# Tuning a minibinder against a YlxR domain-containing protein

The binder covered an arginine-rich surface of a YlxR domain-containing protein from Mycobacteriales, where strands and loops met a helical stretch bearing alanines and phenylalanine.

Target sequence: MVHSDPSLHREKPPMRTCVGCRQCRPAAELVRLVADTGSRPPVVVIDHRKTMSGRGAWLHPDPECLGTAVQRKAFARAFRIGGLTVDSELLRREIESVATQRGRHKPATEEQVAEDMSTP

Starting minibinder, 91 residues: PIFEILIKAFEKLAKRYVKKYPNLVKESDVRIGIVKEKDIPIVFLNIKDILEAEAFKEDGEIWVIIREDDDIDLFQGELEEVLKFIEEYPQ

Modelled complex:
């Protein structure tokens, strides 16, 4: 499509930095969070499809990363939006849901017994 | 001084970015400096509104925010950790 905007030819880097643990990881391993300024007050939401406009911050789908980001007020710094609401309990449940669906948790192996444990 | 070190780090980032995307940006598009917001010095980089970065010190840590298009990479830590983060960008 020769009449596309030239800005469409520059692809985003595949790597992003988690705002919680600060590790740089492939974007596919992270969730994107945006400020939904259409709500009142503005609220941090998960951009599941990675298609929402506006500033996007990135986070491991891991409750510890969320907790660190909330404690450091990383979203307020990243988005620079006054009155921004972070519902940490709702986000935590959504983050845990994403983590379960993506990782499916490590499968239980047939060696669930530790080392050489004899079991009843 | 921390701010001169951060300015130099942003200068190096800008050179790498221009070299990587020579069809999008030129060295003449690069703006680096220091502004004050509420008495806090903020070192900034702006390349044609395509890449924007800010760095400042708060509570003994240095914060860096880099925005490329709509995506934000945020880091805070000790100066050497922050310099490593900047040096590895674009990621």
């Amino acid at each position: 499509m020769v009449h596309s905007d030239p800005s469409l030819h520059r692809e985003k880097p595949p790597m992003r930095t988690c705002v919680g643990c600060r590790q740089c990881r492939p974007a596919a391993e992270l969730v994107r969070l945006v400020a939904d300024t259409g709500s009142r007050p503005p609220v941090v939401v998960i951009d599941h499809r990675k298609t929402m406009s506006g500033r996007g911050a990135w986070l491991h789908p891991d409750p510890e990363c969320l907790g660190t980001a909330v404690q450091r007020k990383a979203f307020a710094r990243a988005f620079r939006i006054g009155g921004l609401t972070v519902d940490s309990e709702l986000l935590r449940r959504e983050i845990e849901s994403v983590a379960t669906q993506r990782g499916r948790h490590k499968p239980a192996t047939e060696e669930q017994v530790a080392e050489d444990m004899s079991t009843p | 001084p921390i701010f001169e070190i951060l300015i130099k780090a942003f200068e190096k980032l800008a050179k790498r970015y221009v070299k990587k995307y020579p069809n999008l940006v030129k060295e003449s598009d690069v703006r680096i400096g220091i502004v004050k917001e509420k008495d806090i010095p903020i070192v900034f980089l702006n390349i044609k509104d395509i890449l924007e970065a800010e760095a400042f010190k708060e509570d003994g840590e240095i914060w860096v925010i880099i925005r490329e298009d709509d995506d934000i990479d945020l880091f805070q830590g000790e100066l050497e950790e922050v310099l490593k983060f900047i040096e590895e960008y674009p990621q």

The binder's fifth strand ran along this surface, with its Ile72 hydrogen-bonded backbone to backbone with target Gly56, while its third and fourth strands faced target Arg55, Arg77 and Arg80. All structures and binding effects here were computed, so they are plausible estimates rather than measurements. Each mutant was made from the best binder up to that point, called the template.

## 1. F56Y and Q76D

Binder Phe56, on the third strand, only grazed target Arg77, while Gln76, on the fifth, rested against target Arg72. The mutant was a far better predicted binder and became the template. Tyr56 hydrogen-bonded to Arg77, and Asp76 formed a salt bridge with Arg72 while keeping a backbone hydrogen bond to target Arg22. Both mutations gave an arginine a better polar partner, so either could have driven the gain.

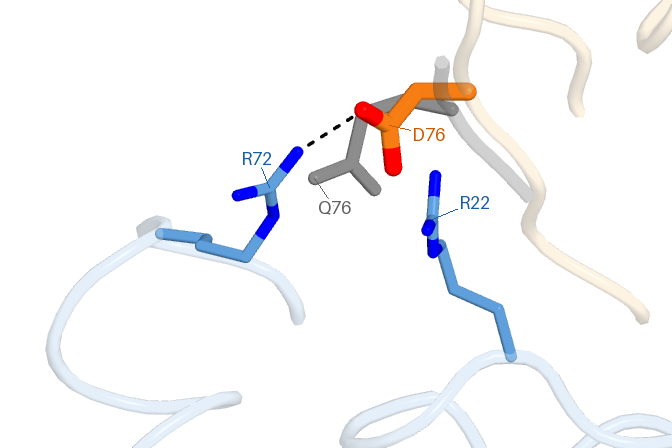
Q76D beside target Arg22 and Arg72, with the old side chain gray, the new one orange and target residues blue. Throughout, dashed lines are the polar contacts of just the one model drawn; only those that persist from model to model count as bonds in the text.

## 2. W63Y and D76V

Binder Trp63, on the fourth strand, lay against target Arg77, and Asp76 paired with target Arg72. This mutant underperformed badly in silico and could not be placed reliably on the target. A smaller ring and a missing charge may both have loosened the hold on these arginines.

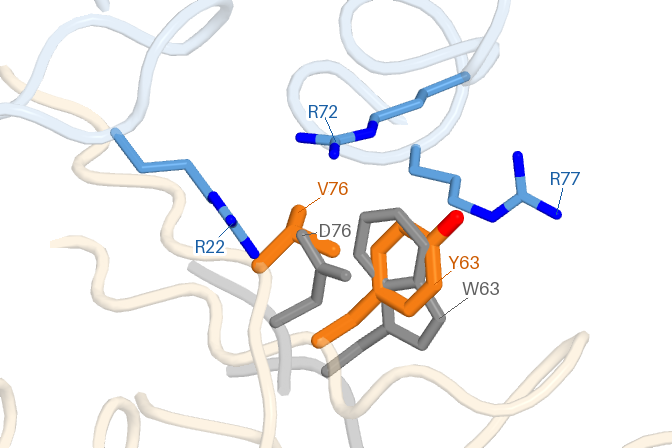
D76V and W63Y with target Arg22, Arg72 and Arg77.

## 3. I72E and F85Y

Binder Ile72 nestled among target Arg55, Gly56, Ala78 and Phe79, while Phe85, in the second helix, touched target Thr17. The mutations were expected to reduce affinity sharply. Glu72 left Ala78 and Phe79 for a salt bridge with target Arg32, Tyr85 scarcely reached Thr17, and the binder shifted. A carboxylate probably suited this partly nonpolar pocket poorly, although F85Y may have contributed.

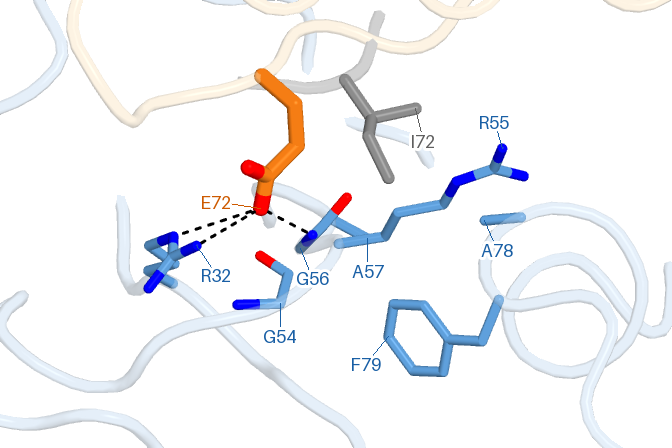
I72E among target Arg32, Arg55, Gly56, Ala78 and Phe79.

## 4. I72V and D76V

In the template, Ile72 reached target Ala78 and Phe79, and Asp76 bridged to target Arg72. The result was a much poorer predicted binder. Both valines kept their backbone hydrogen bonds, but Val72 fell short of Ala78 and Phe79, and Val76 merely leaned on Arg72. Backbone bonding apparently could not make up for the lost side-chain contacts.

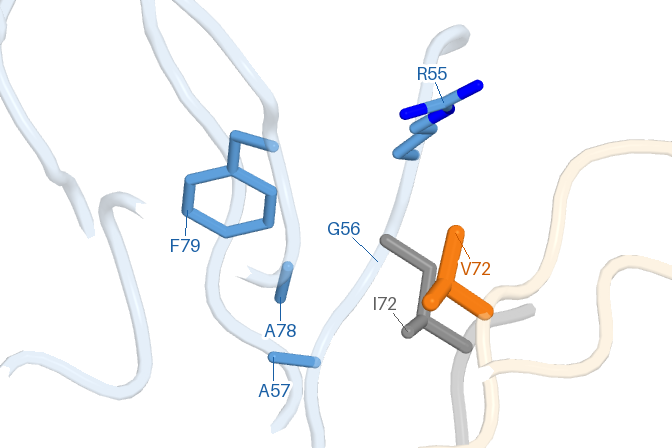
I72V with target Arg55, Gly56, Ala78 and Phe79.

## 5. W63E and D76Y

Binder Trp63 covered target Arg77, and Asp76 offset the charge of target Arg72. In silico, the mutant fell far short of the template. Glu63 formed salt bridges with both arginines, while Tyr76 lay against target Arg22 and Arg72 and bonded to the backbone of target Gly20. These reasonable-looking contacts did not explain the drop.

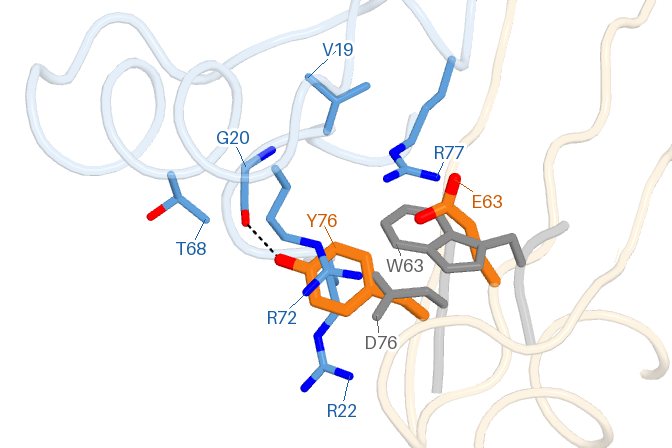
D76Y and W63E near target Gly20, Arg22, Arg72 and Arg77.

## 6. E58D and P90N

Binder Glu58, on the third strand, formed a salt bridge with target Arg77, whereas Pro90, in the tail, made no lasting contact. The pair was expected to enhance affinity, and both were carried forward. Asp58 kept the bridge, and Asn90 stayed unengaged. Elsewhere, binder Trp63 reached target Arg72, and binder Arg67 and Asp73 gained hydrogen bonds to the target's Arg77 backbone and Thr17, respectively. The shorter acid may have allowed a closer fit, but its effect was not isolated.

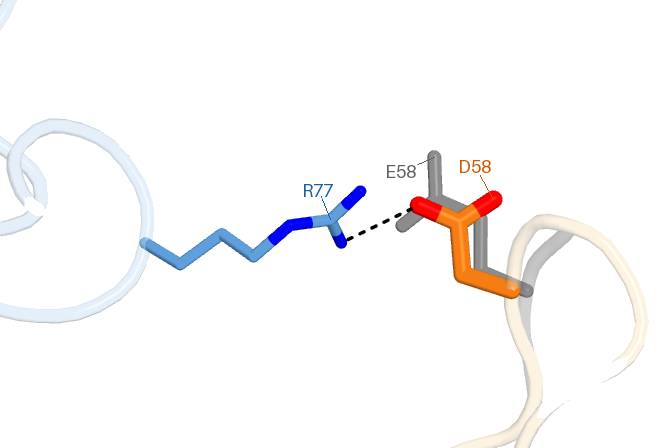
E58D beside target Arg77.

## 7. D59S and I72T

Binder Asp59 sat in a loop with no steady partner on the target, while Ile72 filled the pocket by target Phe79. Predicted affinity fell steeply, and no dependable binding mode emerged. The smaller, polar threonine in the pocket seemed the likelier cause.

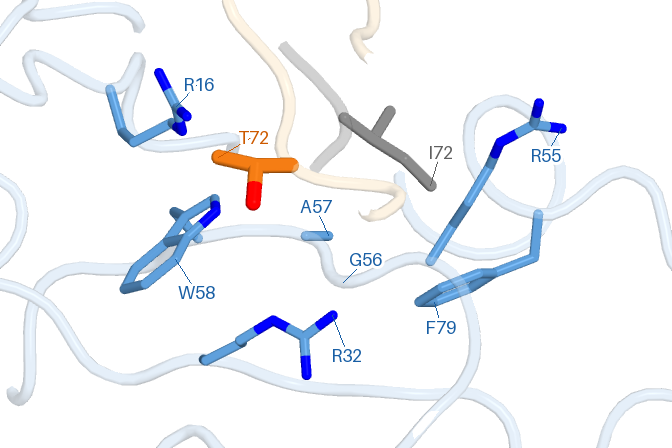
I72T overlaid on the template's pose, near target Arg55, Gly56 and Phe79.

## 8. E52K and E54Q

On the binder's third strand, Glu52 and Glu54 paired with target Arg55 and Arg80, respectively. The mutant was a far poorer predicted binder, and its placement was uncertain. Reversing one charge and removing another presumably weakened attraction to this positive surface.

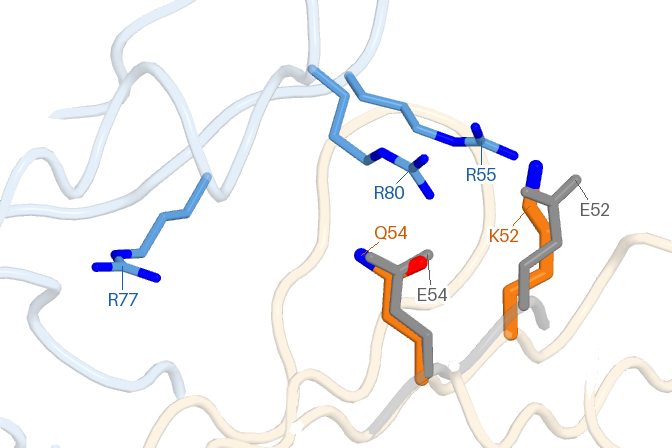
E54Q and E52K overlaid on the template's pose, with target Arg55, Arg77 and Arg80.

## 9. I72T and D76E

Binder Ile72 occupied its pocket beside target Ala78, and Asp76 engaged target Arg22 and Arg72. The combination underperformed greatly in silico, leaving no trustworthy arrangement to inspect. Since Glu76 preserved the charge, suspicion again fell on Thr72, though the longer acid could also have mattered.

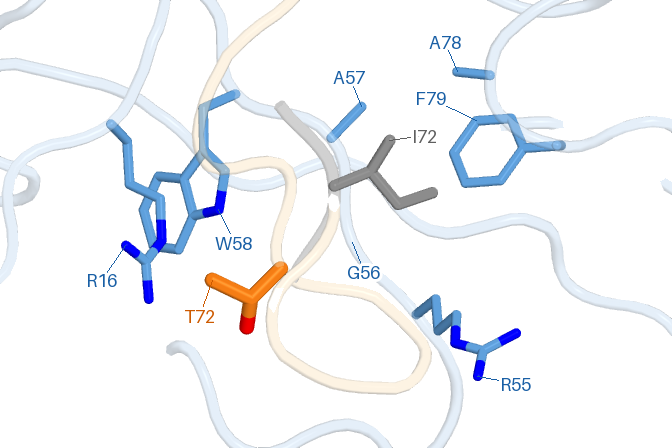
I72T superimposed on the template's pose, among target Arg55, Gly56, Ala78 and Phe79.

## 10. Y56E and D58L

In this template, Tyr56 only brushed target Arg77, while Asp58 held it in a salt bridge. These mutations were expected to reduce affinity. Glu56 took over the bridge and Leu58 lay against Arg77, but binder Arg67 lost its hydrogen bonds to the target backbone, and binder Glu37 parted from target Arg80. Moving the acid may have disturbed its neighbors.

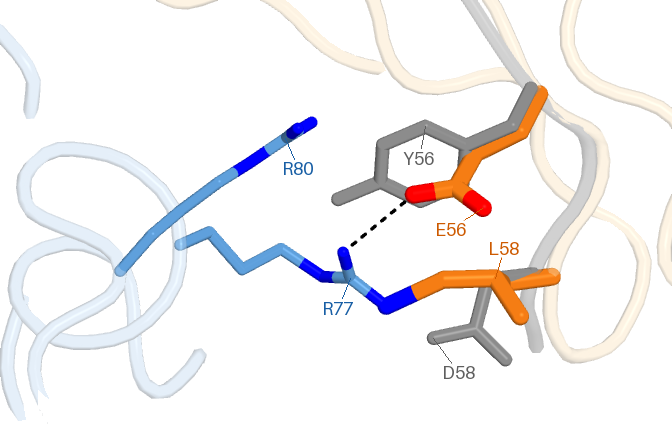
Y56E and D58L with target Arg77 and Arg80.

## 11. D70N and I72V

Binder Asp70, in a loop, bonded through its backbone to target Arg32 and Gly56, and Ile72 filled the adjacent pocket. A poorer predicted binder resulted. Asn70 kept both bonds, whereas Val72 no longer packed against target Gly56 or Phe79. An underfilled pocket was a plausible cause, as was the lost negative charge.

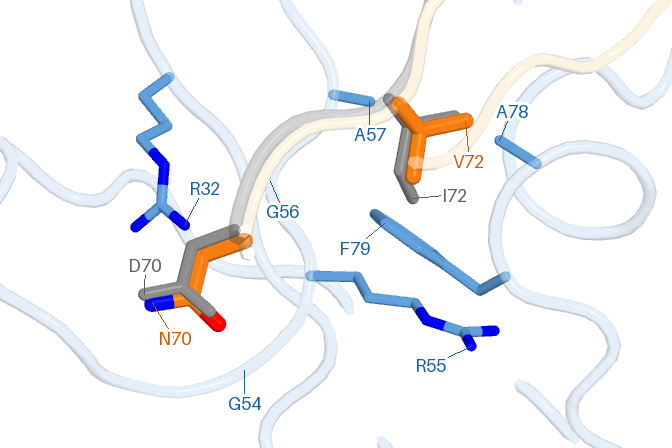
I72V and D70N near target Arg32, Arg55, Gly56, Ala78 and Phe79.

## 12. D58E and D76V

Binder Asp58 and Asp76 formed salt bridges with target Arg77 and Arg72, respectively. The mutant underperformed by a wide margin in silico. Glu58 hardly met Arg77, and Val76 retained only the backbone bond to target Arg22. Losing both bridges probably accounted for the decline, in line with the earlier Val76 mutants.

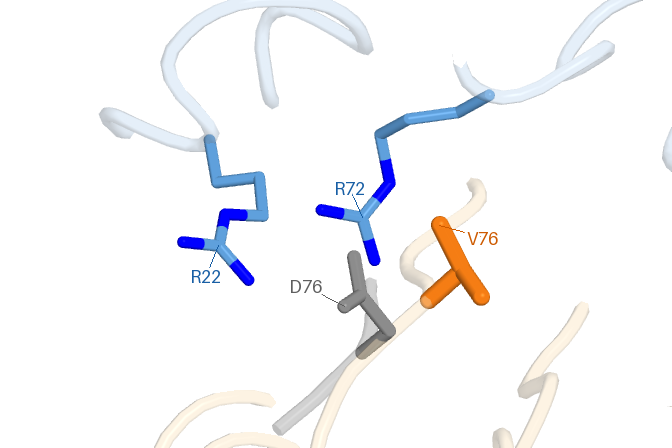
D76V beside target Arg22 and Arg72.

## 13. Y21F and L74K

Binder Tyr21, in a loop, had no persistent target contact, while Leu74, on the fifth strand, touched target Val19 and Ala74. A large reduction in affinity was predicted, with no well-defined complex. Lysine likely fared poorly on a nonpolar patch flanked by arginines.

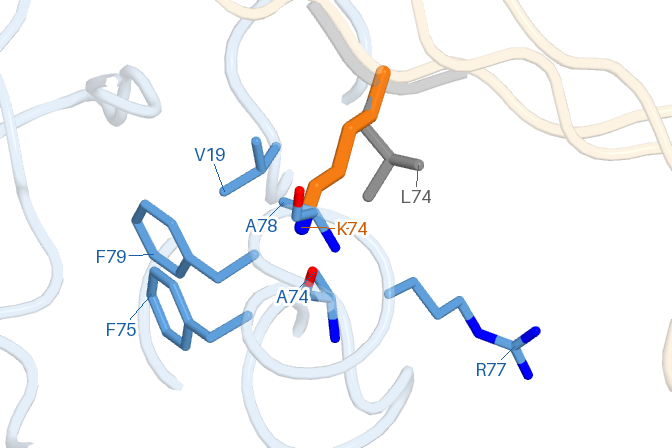
L74K overlaid on the template's pose, with target Val19, Ala74, Arg77 and Ala78.

## 14. Y56Q and W63Y

Binder Tyr56 skimmed target Arg77, and Trp63 spanned target Arg72 and Arg77. This was a much poorer predicted binder. Gln56 made no stable contact, and Tyr63 reached only Arg77. Broad aromatic rings pack well against arginine, so the reduced ring surface may have been costly.

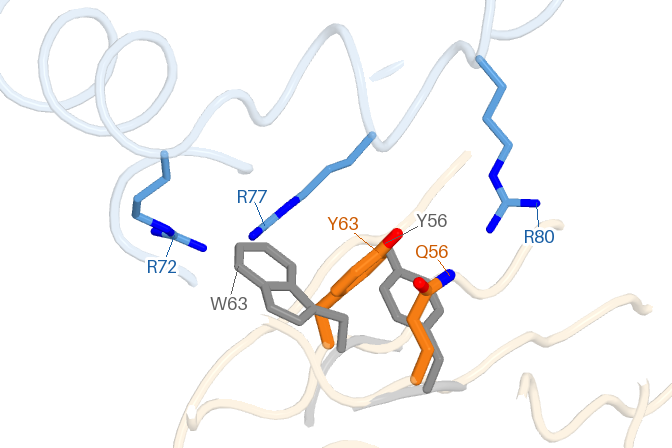
W63Y and Y56Q with target Arg72, Arg77 and Arg80.

## 15. F75T and F85S

Binder Phe75 rested on target Arg22, and Phe85 on target Thr17. Replacing both was expected to reduce affinity greatly, and the binder's position became unclear. The small polar side chains may have removed packing at the interface or within the binder's own fold.

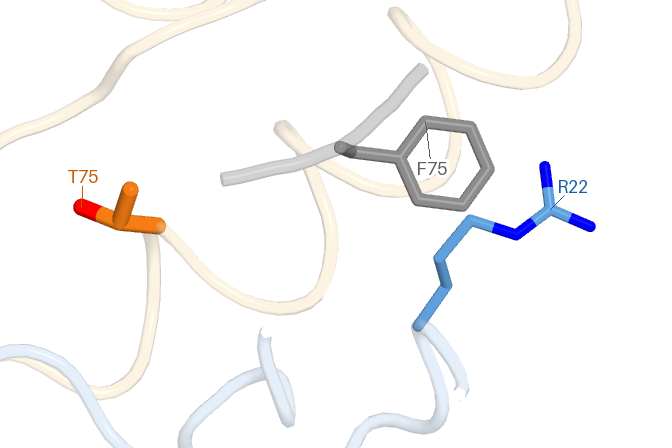
F75T superimposed on the template's pose, beside target Arg22.

## 16. D71T and L74K

On the binder's fifth strand, Asp71 paired with target Arg16 and hydrogen-bonded to target Trp58, while Leu74 met target Val19 and Ala74. The mutant strongly underperformed in silico and yielded no reliable complex. Lys74 was again suspect, and removing an acid presumably worsened the charge mismatch.

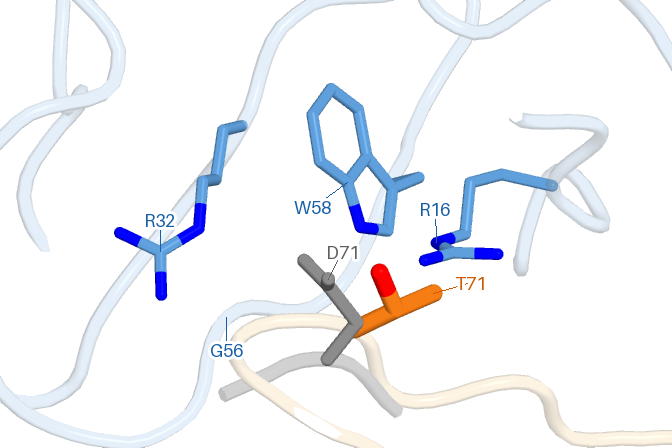
D71T overlaid on the template's pose, near target Arg16, Arg32, Gly56 and Trp58.

## 17. D71E and L74M

Binder Asp71 lay against target Arg16 and Trp58, and Leu74 covered target Val19 and Ala74. This mutant outperformed the template in silico and replaced it. Glu71 kept the hydrogen bond to Trp58 and moved its salt bridge from Arg16 to target Arg32, while Met74 added contacts with target Arg77 and Ala78. Longer reach with similar chemistry may have helped at either position.

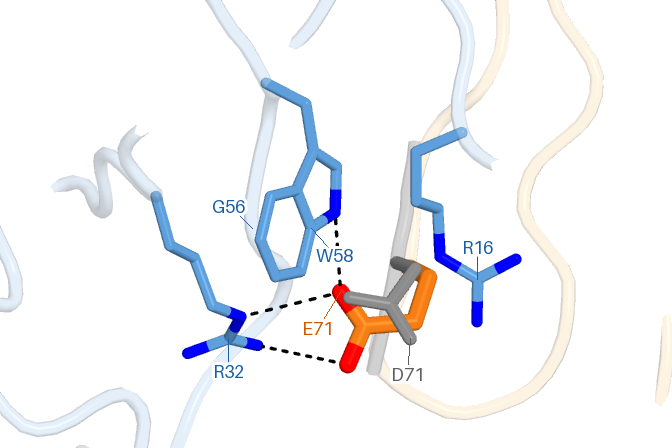
D71E with target Arg16, Arg32, Gly56 and Trp58.

## 18. M74Q and D76K

Binder Met74 stretched across the patch around target Val19, and Asp76 now bridged both target Arg22 and Arg72. The mutations made a far poorer predicted binder, with no credible placement. Polar glutamine probably mismatched the patch, and lysine would be expected to repel both arginines.

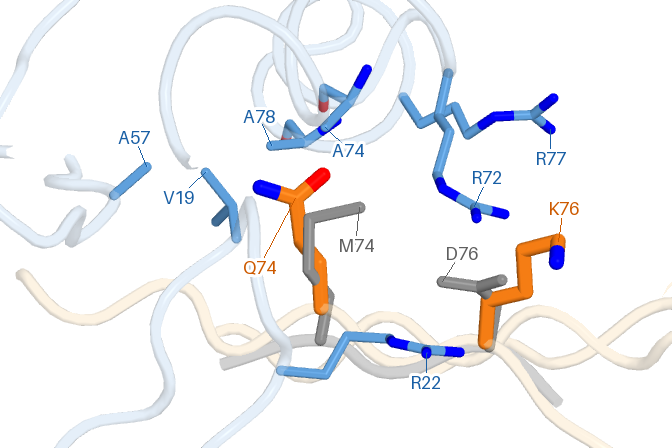
M74Q and D76K overlaid on the template's pose, near target Val19, Arg22, Arg72 and Ala74.

## 19. Y56L and G77Q

In this template, Tyr56 hydrogen-bonded to target Arg77, and Gly77, on the fifth strand, just grazed target Arg22. The pair was expected to reduce affinity severely. Neither new residue held a target contact, the binder shifted, and its Asp73 lost a salt bridge to target Arg16 and a hydrogen bond to target Thr17. Either losing the tyrosine or replacing a flexible glycine could have unsettled the fit.

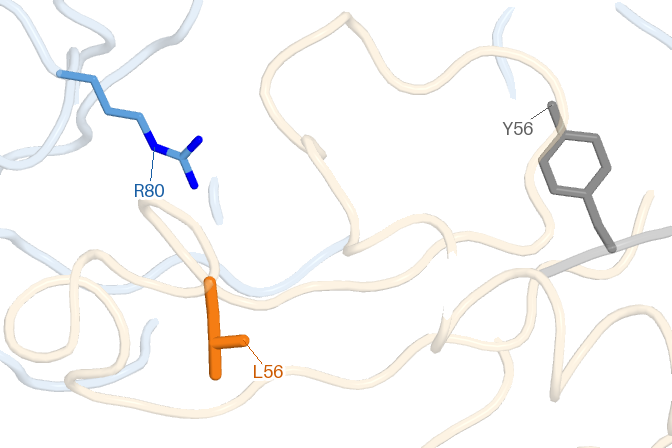
Y56L near target Arg80, with the template overlaid on the mutant's pose.

## What the predictions favored

The best design was mutant 17, a far better predicted binder than the start, with a confidently modelled interface. It carried F56Y, E58D, D71E, L74M, Q76D and P90N.

Final sequence: PIFEILIKAFEKLAKRYVKKYPNLVKESDVRIGIVKEKDIPIVFLNIKDILEAEAYKDDGEIWVIIREDDEIDMFDGELEEVLKFIEEYNQ

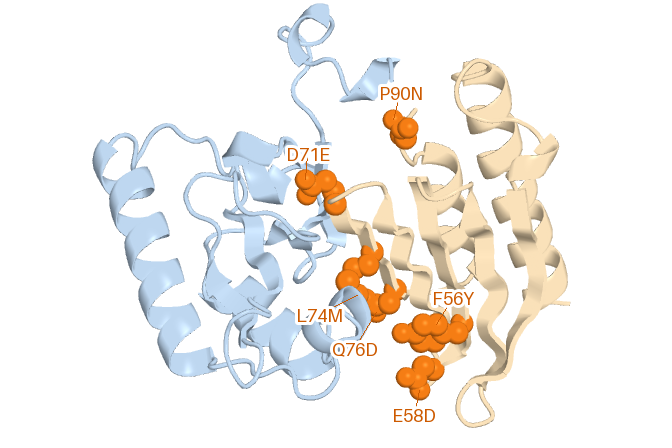
The final complex, with the target pale blue, the binder pale orange and side chains that differ from the start as orange spheres.

Because mutations always came in pairs, preferences at single positions remained inferences. The binder's fifth strand carried much of the interface, and there the predictions favored a mix of acids and nonpolar side chains. Ile72 filled the pocket by target Ala78 and Phe79, Met74 covered target Val19 and Ala74, and Phe75 lay on target Arg22. Between them, binder Glu71, Asp73 and Asp76 paired with the target's arginines.

On the neighboring strands, the predictions favored acids at binder positions 52, 54 and 58, facing target Arg55, Arg80 and Arg77, together with the aromatic Tyr56 and Trp63 around target Arg77. They disfavored lysine at 52, 74 or 76, smaller or polar residues at 72, and giving up Asp76 or the interface's aromatic rings, even when a new salt bridge formed in exchange.